Substitutions in a minibinder against a Bacillaceae DUF2922 domain-containing protein

The starting design was a 77-residue minibinder modelled with its first and fourth helices against a DUF2922 domain-containing protein from Bacillaceae. All structures, and all effects of substitutions on binding, were computed rather than measured.

Target sequence: METNLELVFLATDGKTVRITVNDPKDDLNEEIIRNVMNQILTANVFETSSGASLASIKEARKISKNTEVFSL

Starting design: SPETDEERFERIKRKLEMIFAVSPVLRNSPKAVRKGKAILKKYTAKKNAGELSDKVLRDMLSDTQTLFLKYVFAKKQ

Predicted complex (target, then binder):
Amino acid sequence: METNLELVFLATDGKTVRITVNDPKDDLNEEIIRNVMNQILTANVFETSSGASLASIKEARKISKNTEVFSL
Amino acid sequence: SPETDEERFERIKRKLEMIFAVSPVLRNSPKAVRKGKAILKKYTAKKNAGELSDKVLRDMLSDTQTLFLKYVFAKKQ
């Protein structure tokens, strides 16, 4: 099973920014994710490719893909 | 006035320093510390060689952001 974590922010230019992390830690919960996303905003450690800062948290998503292989 | 390539380098270098300042996960990982030093060494060498460009600086930013995301959120580092 493949799992990705998506962090979704709004940038200062009004655009939605999605940051994807492959194979996220199993112990991540809402509180941990929110705290790190707030660190990202407060510390200004990220910018978009156009140089815009992130302005606010929109959501976080955990997306799981399950692949079943039939050996024929 | 537009930001020079050297000013942009310094701004991204400060972000690299800041991810260690804000994250005990990064500070307490010898592997993350070594990778951060390697990133700084790589891009400082490009700066000193007069090789900064928009692409080089985008790569520096990407390397910095990826280092943070991998150690803070991902299983394998």

Binder helix 4 laid Phe68, Leu69, Val72 and Phe73 on a hydrophobic surface formed largely by the target's strands and a helix. Binder helix 1 lay along target residues Ala43 to Glu47, and the binder's C-terminal loop met the target loop from Asp23 to Asp26.

1. F68W enlarged a helix 4 side chain that contacted target Val36, Ile40 and Phe46. The substitution was predicted to be neutral and was not kept. Tryptophan stayed on Ile40 but exchanged the other partners for target Gln39, Ala43 and Val45, apparently an even trade.

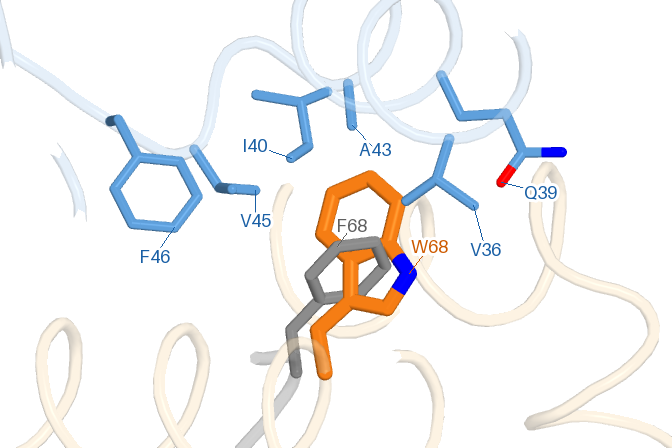
F68W with target Val36, Gln39, Ile40, Ala43, Val45 and Phe46, showing the old side chain in gray, the new in orange and target residues in blue. In every panel, a dashed line is a polar contact in that particular model; only those that persist from model to model count as bonds in the text.

2. R11N/F68V replaced the same phenylalanine together with binder Arg11, which formed a salt bridge with target Glu47. The variant ranked level with the parent sequence, which was retained. Asn11 had no stable partner and Val68 reached only target Ile40, but additional helix 1 contacts may have compensated.

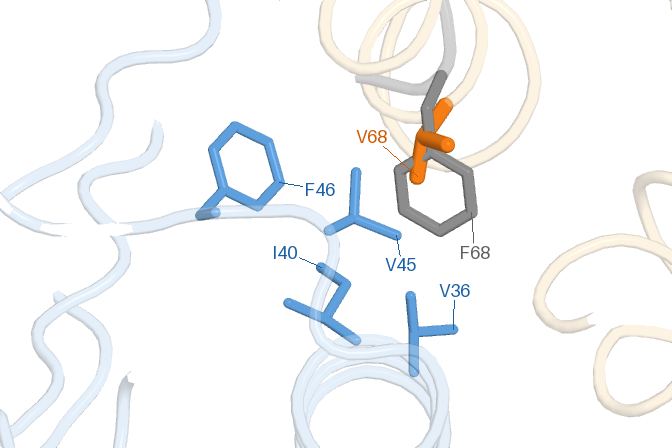
F68V beside target Val36, Ile40, Val45 and Phe46.

3. R11Y/K75R altered two salt-bridging binder residues: Arg11, paired with target Glu47, and Lys75, paired with target Asp23 and Asp26. The predicted effect was positive, and the variant became the parent sequence. Tyr11 hydrogen-bonded to target Asn44, while Arg75 kept the salt bridges and added a hydrogen bond to the backbone of target Pro24. Elsewhere, contacts shifted from target Glu47 toward Thr42 and Val45. Helix 1 may have settled more favorably, although neither substitution was tested alone.

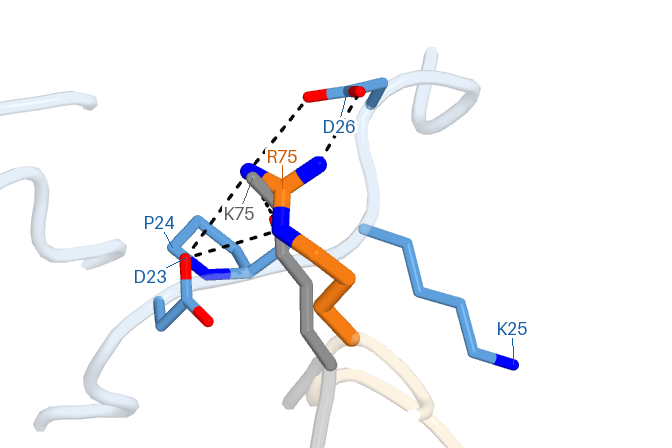
K75R with target Asp23, Pro24, Lys25 and Asp26.

4. F73L changed the end of binder helix 4, where phenylalanine sat among target Leu5, Leu7, Val21, Leu28, Ile33 and Val36. This variant ranked far better and was carried forward. Leu73 kept the backbone hydrogen bond with target Lys25 and most of the packing, but no longer reached Leu7 or Ile33. Since contacts were lost, the likely explanation was fit: a smaller, flexible side chain may sit in this aliphatic pocket with less strain than a rigid ring.

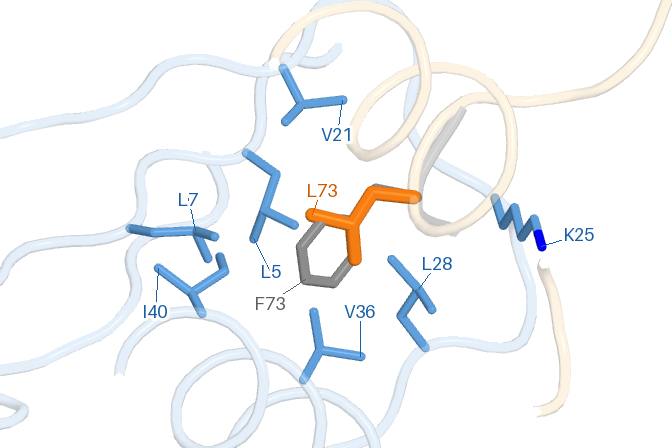
F73L among target Leu5, Leu7, Val21, Lys25, Leu28, Val36 and Ile40.

5. L73Y replaced the leucine lodged against target Leu5, Val21, Leu28 and Val36. It was predicted to be strongly deleterious and was discarded. Tyr73 extended to target Leu7 and Ile33 and hydrogen-bonded to the backbone of Ile33 and Met37. These bonds probably did not repay the cost of crowding the pocket and burying a hydroxyl group.

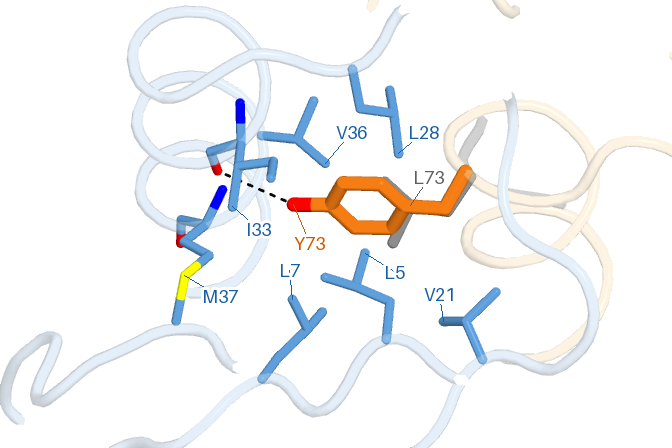
L73Y among target Leu5, Leu7, Val21, Leu28, Ile33, Val36 and Met37.

6. L61A/L73F shortened binder Leu61, which only grazed target Val45, and returned phenylalanine to the pocket held by Leu73. The pair ranked far worse, so both leucines stayed. Ala61 made no lasting contact, and Phe73 again reached target Leu7. Round 4 pointed to the ring as the likely cause, though Ala61 may have contributed.

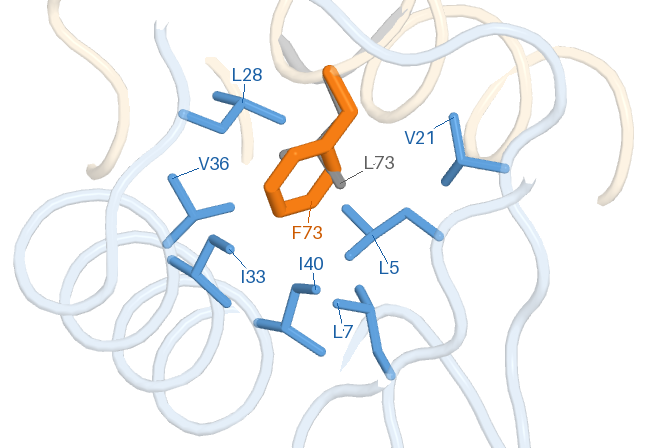
L73F among target Leu5, Leu7, Val21, Leu28, Ile33, Val36 and Ile40.

7. I19V/Q65N removed one carbon each from binder Ile19, which touched target Val45, and binder Gln65, which lay against Val45 and Phe46 and hydrogen-bonded to the Val45 backbone. The predicted effect was strongly negative, and the parent sequence stood. Both new residues kept the same partners, so the contacts did not explain the result. Shorter side chains may have met this loop less snugly.

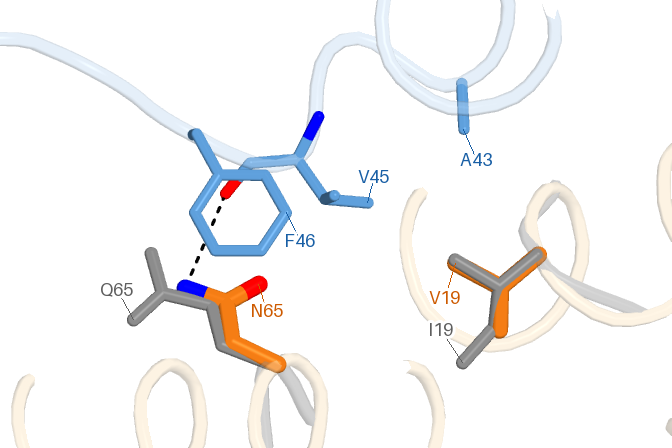
Q65N and I19V near target Ala43, Val45 and Phe46.

8. K15L/L61R exchanged binder Lys15, which contacted target Asn44 and Val45 and hydrogen-bonded to the Asn44 backbone, and binder Leu61, at the fringe of Val45. The variant ranked worse and was dropped. Leu15 retained only the Val45 contact, while Arg61 formed a salt bridge with target Glu47. The new charge pair may have been worth less than the lost hydrogen bond, but the two effects were not separated.

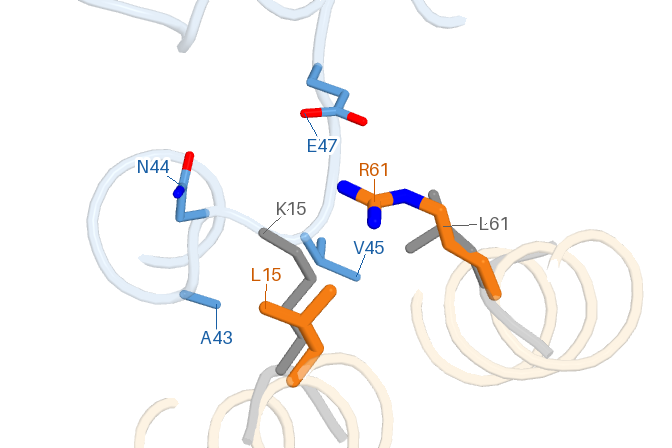
K15L and L61R with target Ala43, Asn44, Val45 and Glu47.

9. I19M/R75I changed binder Ile19, resting on target Val45, and binder Arg75, paired with target Asp23 and Asp26. Together they were predicted to be deleterious, and neither was kept. Met19 still touched Val45, and Ile75 held the backbone hydrogen bond with Asp23 but formed no salt bridges. Binder Leu69 also lost target Val21. Either the altered shape at position 19 or a β-branched hydrophobic residue beside the acidic loop could have been responsible.

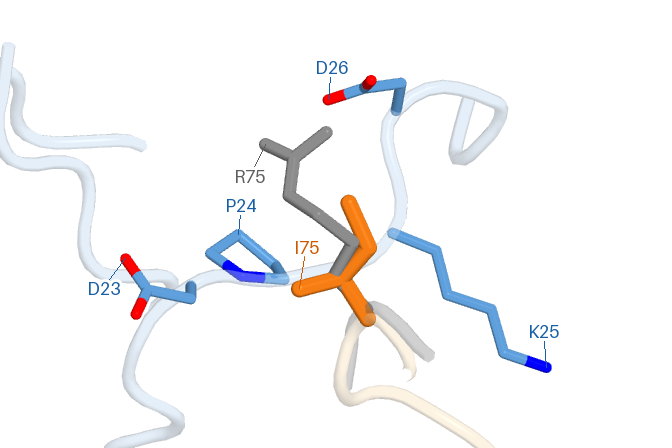
R75I beside target Asp23, Pro24, Lys25 and Asp26.

10. A74G removed the methyl group of a binder loop residue that brushed target Val21 through Lys25. The ranking was essentially unchanged, and alanine was retained. Gly74 remained similarly peripheral, suggesting that the methyl group contributed little.

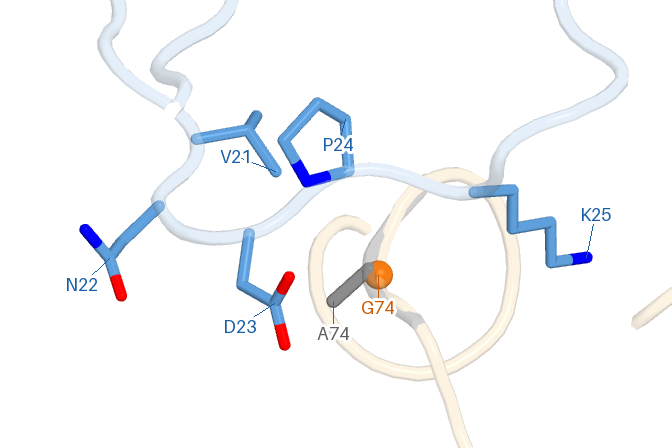
A74G alongside target Val21 through Lys25.

11. V22E/V25D placed acidic residues at two binder positions. Val22 lay against target Gln39 and Thr42, with a backbone hydrogen bond to Gln39, whereas Val25 in helix 2 scarcely reached target Lys25. The predicted effect was large and negative, and the pair was rejected. Asp25 gained a salt bridge with Lys25, but Glu22 kept only a glancing contact with Gln39. Losing the close fit at position 22 plausibly outweighed the added charge pair.

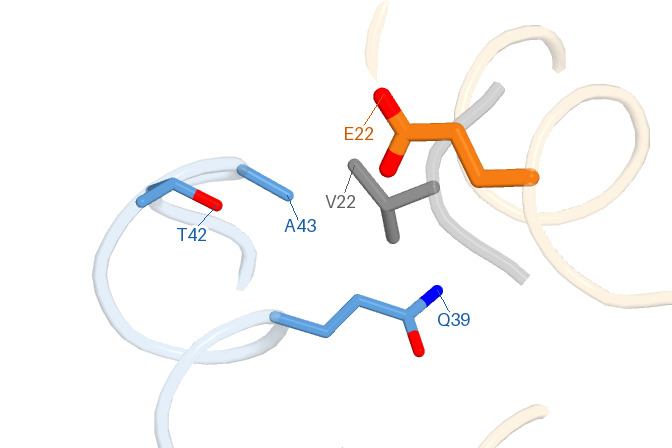
V22E near target Gln39, Thr42 and Ala43.

12. M18H/L73Y replaced binder Met18, which rested on target Ala43, and Leu73 in the aliphatic pocket. The variant ranked far worse than the parent sequence and was set aside. His18 kept the Ala43 contact and hydrogen-bonded to the backbone of target Thr42. Tyr73 now touched only target Ile19 and Val21 and lost the backbone bond with Lys25, while binder Tyr11 and Val22 lost their hydrogen bonds. A poorly accommodated ring may have shifted the binder, although His18 could have shared in this.

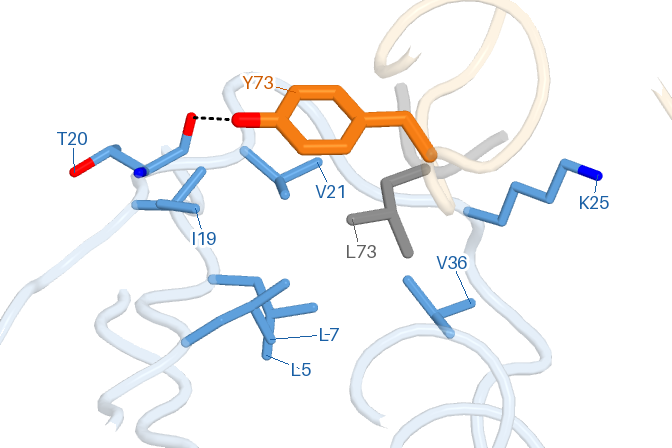
L73Y with target Leu5, Leu7, Ile19, Thr20, Val21, Lys25 and Val36.

13. A74M/Q77I altered the binder's terminal loop, where Ala74 skirted target Val21 through Lys25 and Gln77 lightly touched target Asp23. The combination was predicted to be neutral and was not adopted. Met74 stayed marginal and Ile77 found no stable partner, so the added hydrophobic surface probably went unused.

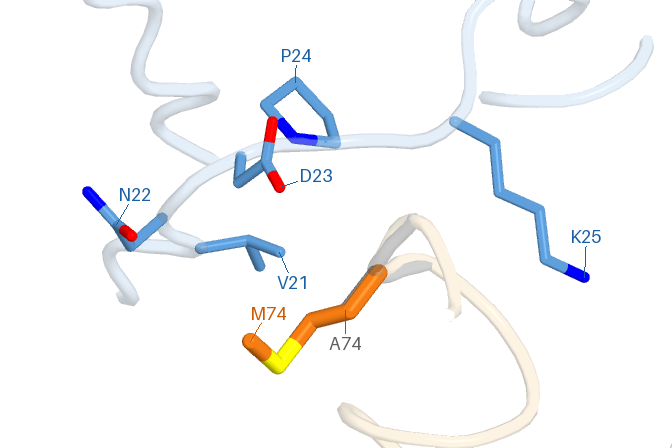
A74M alongside target Val21 through Lys25.

14. D63E lengthened an acidic residue of binder helix 4 that had no persistent target contact. No appreciable effect was predicted, and Asp63 remained. Glu63 likewise did not engage the target, as expected for a conservative substitution outside the interface.

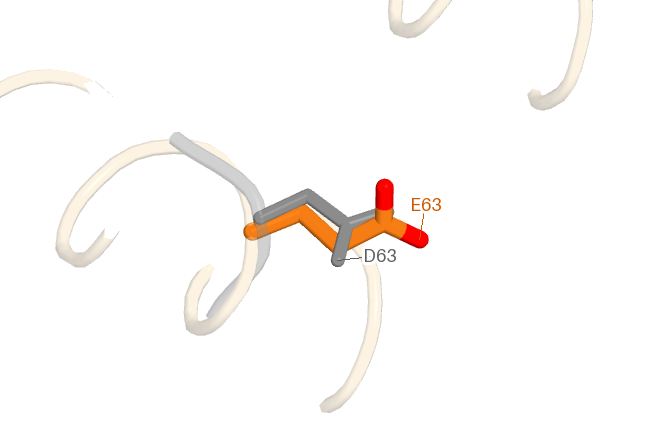
D63E, with no target residue near enough to be drawn.

15. P24V/V25Q changed binder helix 2, where Pro24 and Val25 made faint contact with target Gln39 and Lys25, respectively. The variant ranked about the same and was not carried forward. Val24 had no steady partner, and Gln25 hydrogen-bonded to Lys25. Such a bond at the rim probably gained little over bonding to water.

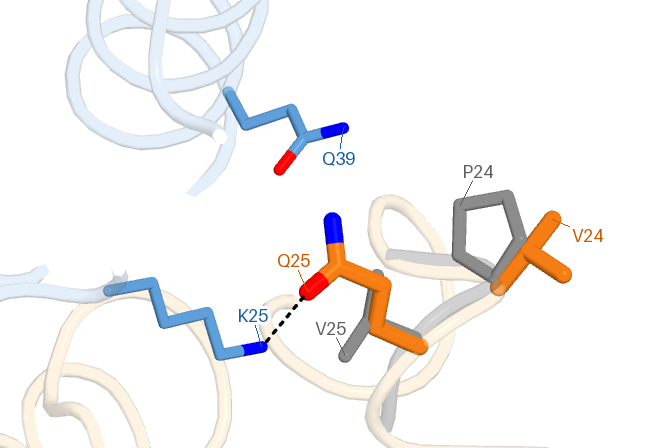
V25Q and P24V with target Lys25 and Gln39.

16. R75M removed the binder charge that paired with target Asp23 and Asp26. The predicted effect was negligible, and arginine stayed. Met75 preserved the backbone hydrogen bond with Asp23 and lay along target Asp23, Lys25 and Asp26. The salt bridges therefore appeared replaceable by packing from a long, flexible side chain.

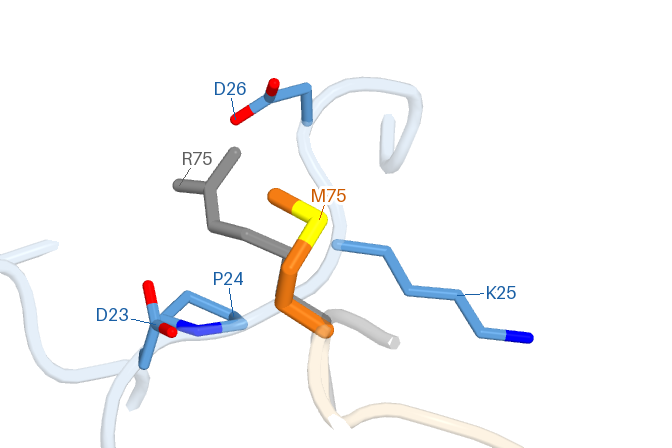
R75M with target Asp23, Pro24, Lys25 and Asp26.

17. K13R/R75K swapped basic residues at binder position 13, which made no stable target contact, and position 75, facing the two target aspartates. This pair was predicted to be neutral, leaving the parent sequence unchanged. Arg13 stayed out of the interface, and Lys75 maintained the salt bridges and backbone bond. The apparent equivalence of lysine and arginine suggested, without proving, that round 3 owed more to R11Y.

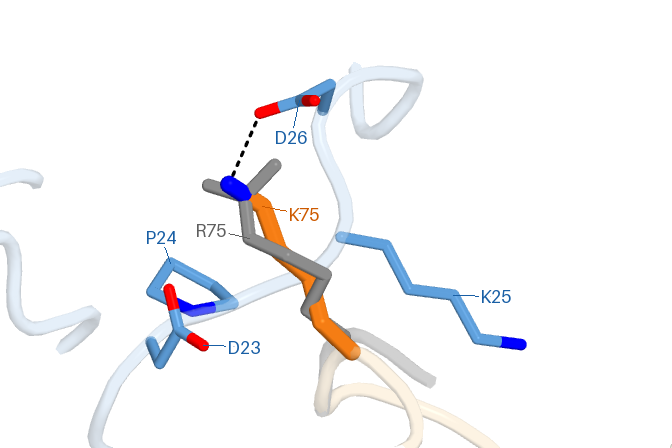
R75K beside target Asp23, Pro24, Lys25 and Asp26.

The best design overall was the round 4 variant, carrying R11Y/F73L/K75R. It ranked far better than the starting design, and its interface was predicted with confidence.

Final design: SPETDEERFEYIKRKLEMIFAVSPVLRNSPKAVRKGKAILKKYTAKKNAGELSDKVLRDMLSDTQTLFLKYVLARKQ

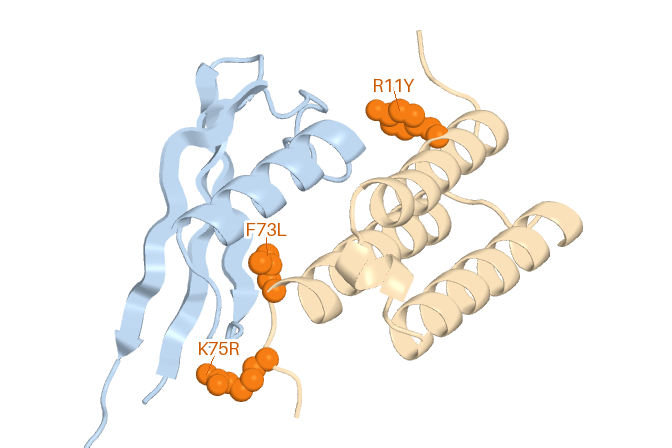
The final complex, with the target in pale blue, the binder in pale orange and side chains that differ from the start as orange spheres.

The predictions favored a hydrophobic face on binder helix 4, made of Phe68, Leu69, Val72 and Leu73, with backbone hydrogen bonds to target Lys25. The clearest preference was for leucine at position 73, where every aromatic replacement ranked far worse, even with added contacts. Position 68 was more permissive, accepting tryptophan or, alongside R11N, valine. Position 75 bonded to target Asp23 through its backbone and tolerated the long side chains of arginine, lysine and methionine.

Along target Gln39 to Phe46, the favored binder residues were Tyr11, Lys15 and Gln65 for hydrogen bonds, and Met18, Ile19 and Val22 for nonpolar packing. Evidence here came only from paired substitutions, but it argued against shortening positions 19 and 65 together, or trading the contacts of Lys15 or Val22 for salt bridges elsewhere. Substitutions at peripheral positions such as 13, 24, 63, 74 and 77 offered no predicted benefit.